# Mutating an antibody against a DUF4224 protein

The target is a DUF4224 domain-containing protein from Xanthomonadales: MSIALTREEIADLTRCKLKAGQCAFLRKNGIRHYVDAHGWPVVTRAAVEGDHDQAQAPMRWKSNKAA

The starting binder is an antibody Fv: VH: EVQLLESGGGLVQPGGSLRLSCAASGIDNYYLYYLYWVRQAPGKGLEWIGSIGSWLPDTTYYADSAKGRFTISRDNSKNTLYLQMNSLRAEDTAVYYCARSRGVFSTFIGLWGQGTLVTVSS VL: DIQMTQSPSSLSASVGDRVTITCQASESVSSNRLAWYQQKPGKAPKLLIYRASSLESGVPSRFSGSGSGTDFTLTISSLQPEDFATYYCQQSSSSGNLTYTFGGGTKVEIK

Folding the sequences together gives this model.
């Protein structure tokens, strides 16, 4: 998982175990992320490595549910 | 109110040691911010001394002028940044600023303290 | 290490003047890692511009930044009394490292 953080890493980063708390944390702190079909955040390593000051506001990527 | 406040400056003899502290208040999620020490000798420009990472990167960085003599540490439970200065020299005389990154995971220095004066003189 | 050379080291100007300050890097610097700071006597520096051209919140629109590669410029379109200060350019390292170099500063004085 070189491009995206693992679920364990996101839980450690946000100090939240559940998707709603994780997403709220990421929005509050301006950390760029996407939201998957099940509501879990997806965070790239680039978003947390300090090279991406350009991602000052959170981006939300609306996923299409499989159906 | 978000605020950084340096302390521990003063007069010290060459060869001596001094420990600076920087207390942060009003900062949520302090552990996610990069922190810095920058100094300014009287009448001179700004000189970056060192940086300490956060969650990523989680390490410290030093200017050549500081390597081997200065140590940066942070205590996230106390929202405090430290600079341990050893083997001090006259040219270390400066106002020492602590600083925080502009935002979470930002590499730009955004918030600055008021500074504390260190004078190294016999 | 990258050296940052500012020009001029000082200048005198009148209120209303257009002021241009340049910063030259010893090697190419990403615009995404270039910043400008303002410092008034006895005060801590204040971030004006990040990513070479983006204004920090609360900074008046008369300040602008431009440039790329080795050459960067801070412009004050119409100098105001509160703009008399020393200005520093600053580059940060690439690739997540937290290393920094400031320029030597440009002092803007009242004519």
């Amino acid at each position: 998982m070189s491009i995206a953080l693992t679920r364990e890493e996101i839980a450690d980063l946000t100090r939240c175990k559940l998707k709603a708390g994780q997403c709220a944390f990421l929005r509050k702190n301006g950390i760029r992320h996407y939201v998957d079909a099940h509501g879990w955040p997806v965070v790239t390593r680039a978003a947390v490595e300090g090279d991406h000051d350009q991602a000052q506001a959170p981006m939300r990527w609306k996923s299409n549910k499989a159906a | 109110e978000v605020q950084l406040l340096e302390s521990g400056g003063g007069l010290v003899q060459p060869g001596g040691s001094l420990r600076l502290s920087c207390a942060a208040s009003g900062i949520d999620n302090y552990y996610l911010y990069y922190l810095y020490w920058v100094r300014q000798a009287p009448g001179k420009g700004l000189e970056w001394i060192g940086s300490i990472g956060s969650w990523l990167p989680d390490t410290t960085y030093y200017a050549d002028s500081a390597k081997g003599r200065f140590t940066i540490s942070r205590d996230n439970s106390k929202n405090t940044l430290y600079l341990q200065m050893n083997s001090l020299r006259a040219e270390d005389t400066a106002v020492y600023y602590c600083a925080r990154s502009r935002g979470v995971f930002s590499t730009f220095i955004g918030l600055w303290g008021q500074g504390t004066l260190v004078t190294v003189s016999s | 290490d990258i050296q940052m050379t500012q020009s001029p080291s000082s200048l005198s100007a009148s209120v209303g003047d257009r002021v241009t300050i340049t910063c030259q890097a010893s090697e190419s610097v990403s615009s995404n890692r270039l910043a400008w700071y303002q410092q008034k006597p006895g005060k801590a520096p204040k971030l004006l511009i990040y990513r070479a051209s983006s204004l920090e919140s609360g900074v008046p629109s008369r300040f602008s930044g431009s440039g790329s590669g080795t050459d960067f410029t801070l412009t004050i379109s119409s100098l105001q009394p509160e703009d008399f200060a020393t200005y520093y350019c600053q580059q940060s390292s690439s690739s997540g490292n937290l290393t920094y170099t400031f320029g030597g500063g440009t002092k803007v004085e009242i004519k």

Numbering runs sequentially along each chain. Binder residues are marked HC (heavy chain) or LC (light chain), and unmarked residues belong to the target. The site combines a hydrophobic surface (L5, L13, F25, I31, V48), polar neighbors (E9, D12, R15, N29) and an acidic stretch from E49 to D53. All structures and outcomes here are computed, with no experimental confirmation.

Each candidate mutates the running best, initially the starting Fv, and is compared with it.

## 1. HC L32M and HC F108H

With HC L32M in CDR-H1 and HC F108H in CDR-H3, computed binding goes down. The original side chains pack against F25 and D53, respectively. The candidate cannot be placed reliably, so the cause is unclear.

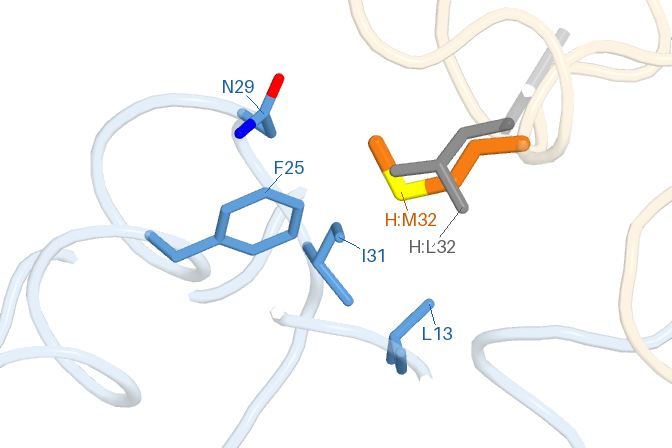
HC L32M near L13, F25, N29 and I31, with the old side chain gray, the new one orange and target residues blue. In every panel, a dashed line is a polar contact in that particular model; only those that persist from model to model count as bonds in the text.

## 2. HC Y34A and LC G96K

HC Y34A in CDR-H1 and LC G96K in CDR-L3 leave predicted binding essentially unchanged. Alanine gives up the tyrosine's packing on G50, while lysine, like glycine, only grazes E49. The tyrosine's contact appears dispensable.

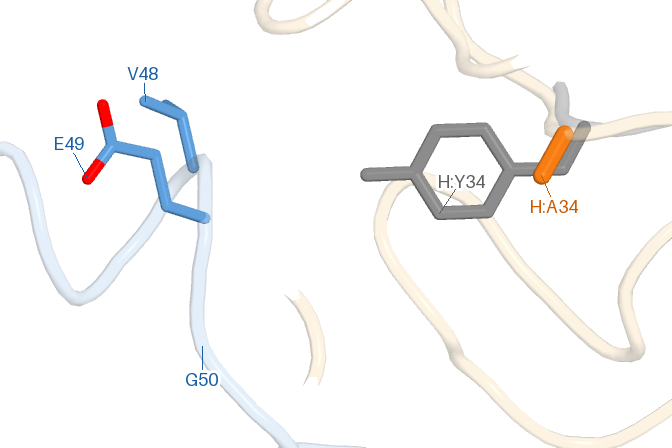
HC Y34A beside V48, E49 and G50.

## 3. HC V104L and HC S106Q

Pairing HC V104L with HC S106Q in CDR-H3 makes little predicted difference. Leucine keeps the valine's contact with N29 but loses I31. Glutamine gives up the serine's hydrogen bond to D53 and merely brushes Q56, suggesting that this bond is not essential.

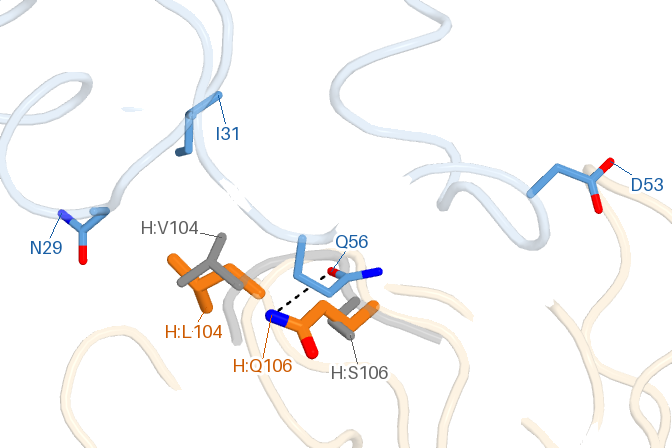
HC V104L and HC S106Q with N29, I31, D53 and Q56.

## 4. HC Y34R and HC L56I

HC Y34R, together with HC L56I in CDR-H2, is predicted to bind better. Arginine replaces packing on G50 with a hydrogen bond to the E49 backbone, while isoleucine loses a marginal contact with V48. A long, positive donor plausibly suits this acidic stretch, though the pair shares the credit. Both mutations enter the running best.

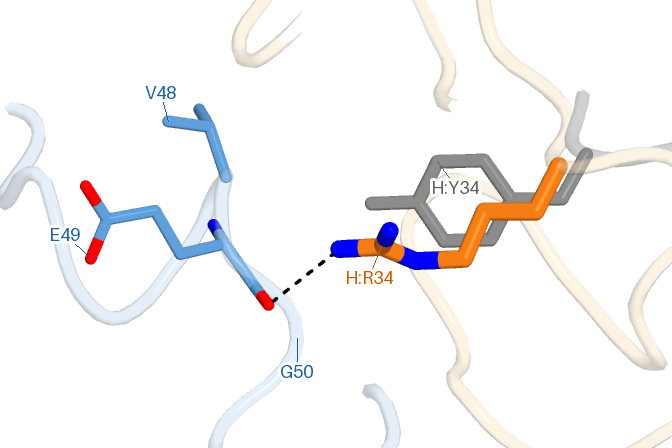
HC Y34R beside V48, E49 and G50.

## 5. HC Y31A

HC Y31A in CDR-H1 brings a large predicted loss. Tyrosine hydrogen-bonds to the L13 backbone and packs on R15. A methyl group is poorly equipped for either job, which probably explains why no dependable pose emerges.

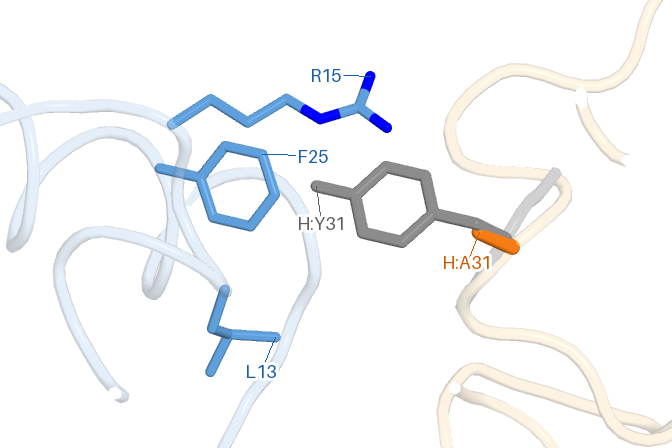
HC Y31A, overlaid on the earlier pose, near L13, R15 and F25.

## 6. HC Y31D and HC T107S

Combining HC Y31D with HC T107S in CDR-H3 reduces predicted binding. Aspartate forms a salt bridge with R15 but loses the bond to L13. Serine trades packing on G50 for a hydrogen bond to its backbone. The new polar contacts apparently cannot replace what the larger side chains provide.

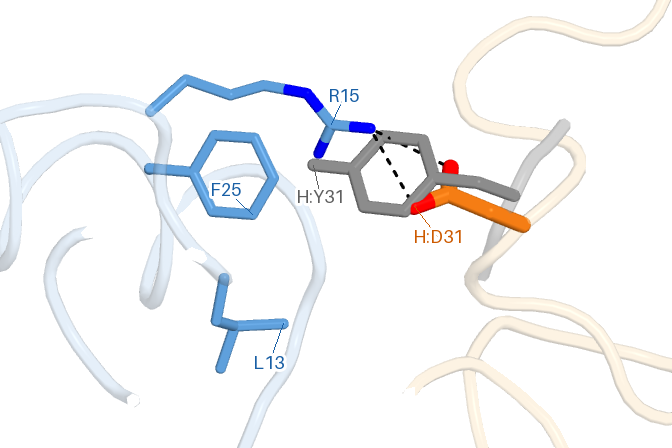
HC Y31D near L13, R15 and F25.

## 7. HC R34L

HC R34L is predicted to destabilize the complex. Leucine cannot donate the hydrogen bond to the E49 backbone and finds no lasting contact. This single mutation suggests that the arginine itself contributes.

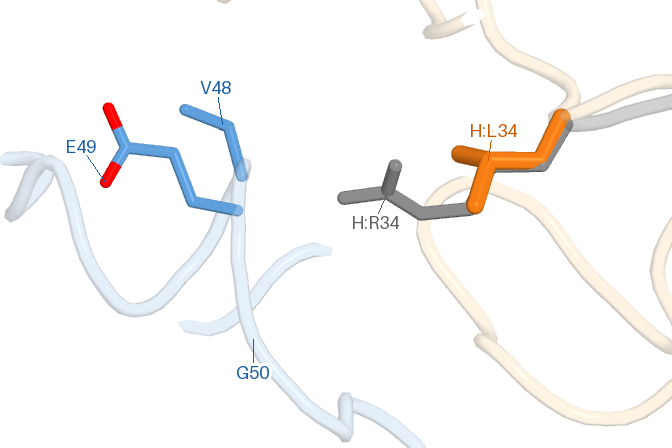
HC R34L beside V48, E49 and G50.

## 8. HC R102N and HC S106P

With HC R102N and HC S106P in CDR-H3, computed binding goes down sharply. Both original residues engage D53, by a salt bridge and a hydrogen bond, and the candidate has no reliable pose. Since HC S106Q is tolerated in candidate 3, the lost charge or proline's backbone constraint is the likelier cause.

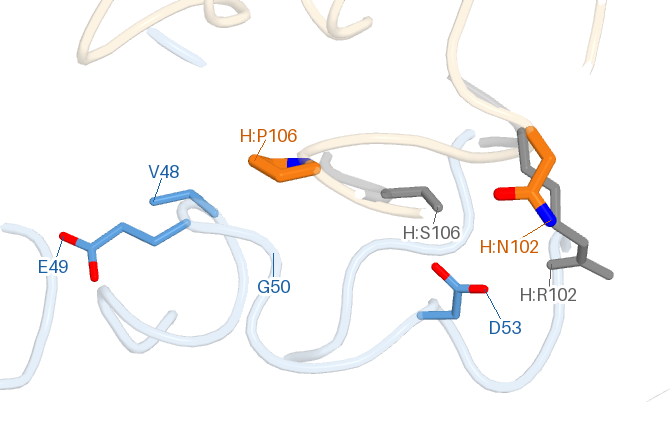
HC R102N and HC S106P, overlaid on the earlier pose, with V48, E49, G50 and D53.

## 9. LC Y50D

The framework mutation LC Y50D leaves predicted binding about level. The tyrosine's packing on D53 disappears and aspartate makes no stable contact, so this position seems peripheral.

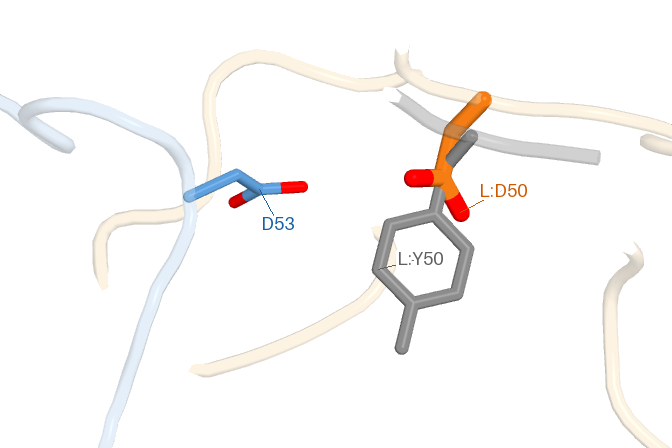
LC Y50D near D53.

## 10. HC N29D and HC R34A

HC N29D and HC R34A, both in CDR-H1, give a predicted loss. Aspartate keeps the asparagine's packing on F25 and hydrogen bond to the target's N29, and adds a salt bridge with K28, as does neighboring HC D28. Alanine loses the E49 bond, which may outweigh these additions.

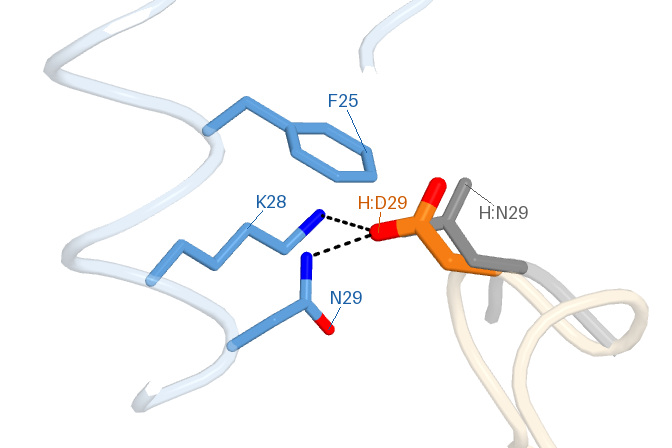
HC N29D with the target's F25, K28 and N29.

## 11. HC R34H and HC T107Y

The candidate carrying HC R34H and HC T107Y is predicted to bind far worse. Histidine loses the E49 backbone bond. Tyrosine packs on E49 and bonds to its backbone, in place of the threonine's packing on G50. Reaching that backbone from another position is apparently not enough.

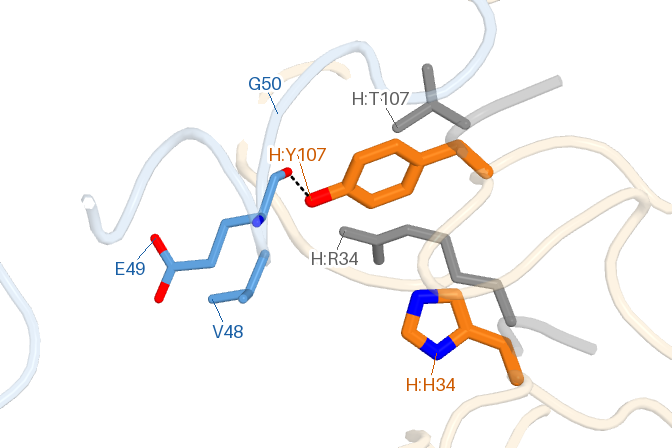
HC R34H and HC T107Y beside V48, E49 and G50.

## 12. HC V104S

HC V104S improves predicted binding. Serine keeps the valine's packing on I31 and adds a hydrogen bond to the N29 backbone, while HC L32 also comes to rest on I31. A small hydroxyl group seems to satisfy a polar group that neither valine nor leucine can. The running best takes on this mutation.

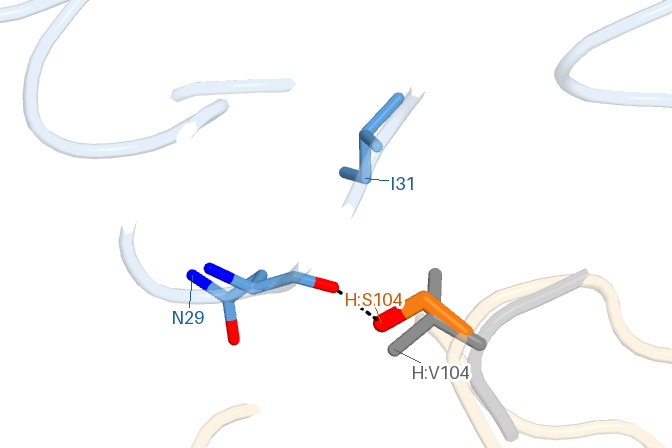
HC V104S with N29 and I31.

## 13. HC R34W and HC F108L

HC R34W with HC F108L is predicted to destabilize the complex strongly. Tryptophan packs on G50 instead of bonding to E49, and leucine touches H52 where phenylalanine touched D53. HC S106 also loses its bond to D53, suggesting that CDR-H3 sits differently.

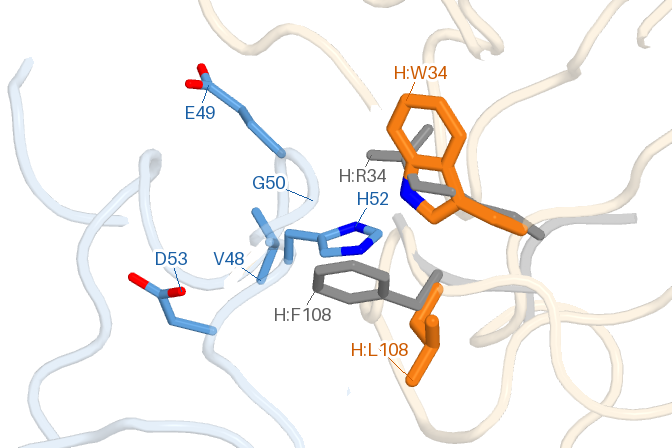
HC R34W and HC F108L with V48, E49, G50, H52 and D53.

## 14. HC L32F and HC R34H

For HC L32F plus HC R34H, predicted binding is greatly reduced, and the pose is uncertain. Leucine nestles against F25, N29 and I31, where a ring may be too bulky. The arginine that bonds to E49 is also gone, so the blame cannot be divided.

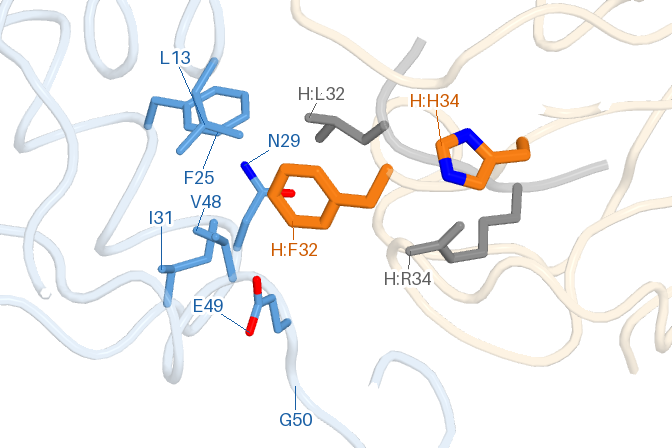
HC L32F and HC R34H with L13, F25, N29, I31, V48, E49 and G50.

## 15. HC F105Y and HC S106G

HC F105Y and HC S106G in CDR-H3 produce a large predicted loss, with no trustworthy pose. Phenylalanine sits among L13, I31 and V48, where an added hydroxyl could be costly to bury. Glycine removes the side chain that bonds to D53 and may also loosen the loop.

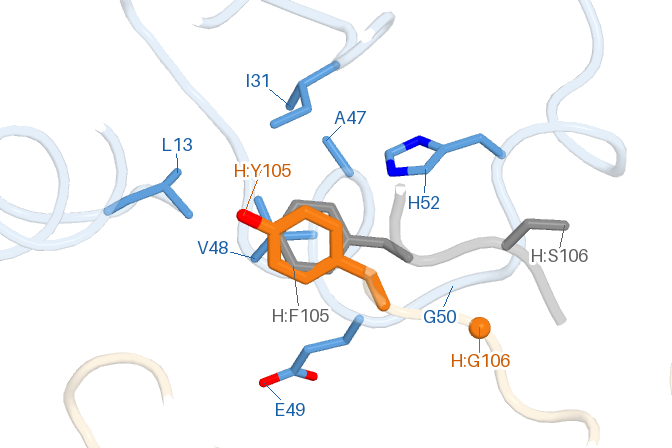
HC F105Y and HC S106G with L13, I31, A47, V48, E49, G50 and H52.

## 16. HC R34W

With HC R34W alone, computed binding goes down. Tryptophan loses the backbone bond and only skims E49 and G50, so bulk seems no substitute for arginine's reach and charge. The loss is smaller than in candidate 13, implying that HC F108L adds to it there.

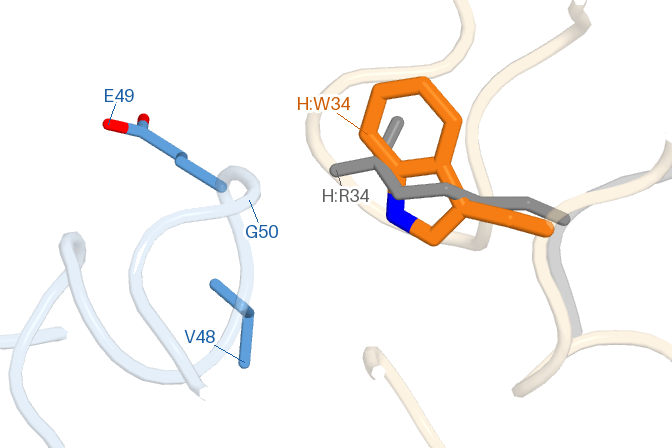
HC R34W beside V48, E49 and G50.

## 17. HC P57M

HC P57M in CDR-H2 yields a predicted gain. Proline makes only a glancing contact with E49, whereas methionine packs on V48, although HC W55 loses some packing on D12. The longer, flexible side chain probably covers more hydrophobic surface. This candidate becomes the running best.

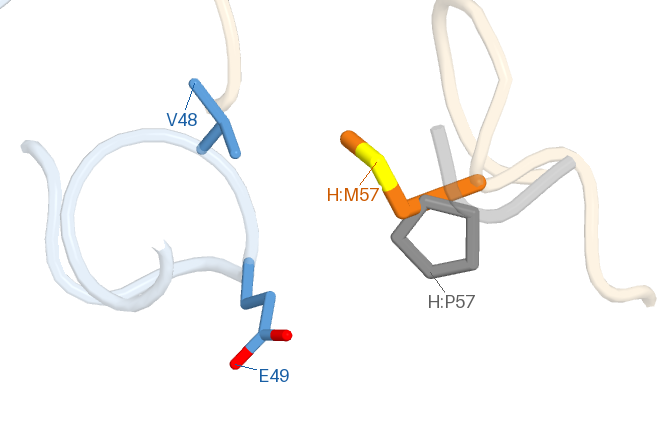
HC P57M with V48 and E49.

## 18. HC W55I

HC W55I in CDR-H2 is predicted to bind much worse. Tryptophan spans L5, E9 and L13 and hydrogen-bonds to D12, while isoleucine only packs on D12 and L13. The pose shifts, bringing HC I56 onto L5 and E9, but this apparently cannot replace the broad ring and its NH donor.

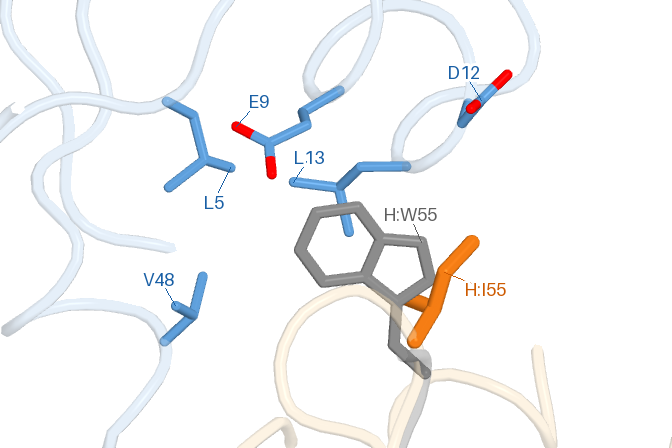
HC W55I with L5, E9, D12, L13 and V48.

## What this target wants from a binder

The overall best is candidate 17, carrying HC Y34R, HC L56I, HC P57M and HC V104S: VH: EVQLLESGGGLVQPGGSLRLSCAASGIDNYYLYRLYWVRQAPGKGLEWIGSIGSWIMDTTYYADSAKGRFTISRDNSKNTLYLQMNSLRAEDTAVYYCARSRGSFSTFIGLWGQGTLVTVSS VL: DIQMTQSPSSLSASVGDRVTITCQASESVSSNRLAWYQQKPGKAPKLLIYRASSLESGVPSRFSGSGSGTDFTLTISSLQPEDFATYYCQQSSSSGNLTYTFGGGTKVEIK

It is predicted to bind far better than the starting Fv, with a moderately confident modelled interface.

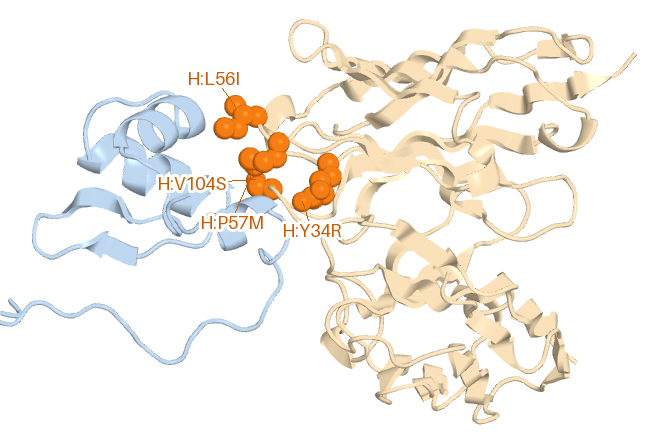
The final complex, with the target pale blue, the binder pale orange and side chains that differ from the start as orange spheres.

The predictions favor heavy-chain side chains that combine packing with hydrogen bonds. Single mutations support tyrosine at HC 31 for L13 and R15, tryptophan at HC 55 for L5 through L13, and methionine at HC 57 for V48. They also support two donors to the target's backbone: long, positive arginine at HC 34 for E49 and small serine at HC 104 for N29.

HC L32 and HC F105 cover the hydrophobic surface and look worth keeping, as do HC R102, HC T107 and HC F108, though all are changed only in pairs. The light-chain positions tried seem to matter little.

The predictions argue against shrinking the aromatics at HC 31 and HC 55, replacing HC R34 with a hydrophobic or ring-shaped side chain, and giving up established contacts for a new salt bridge.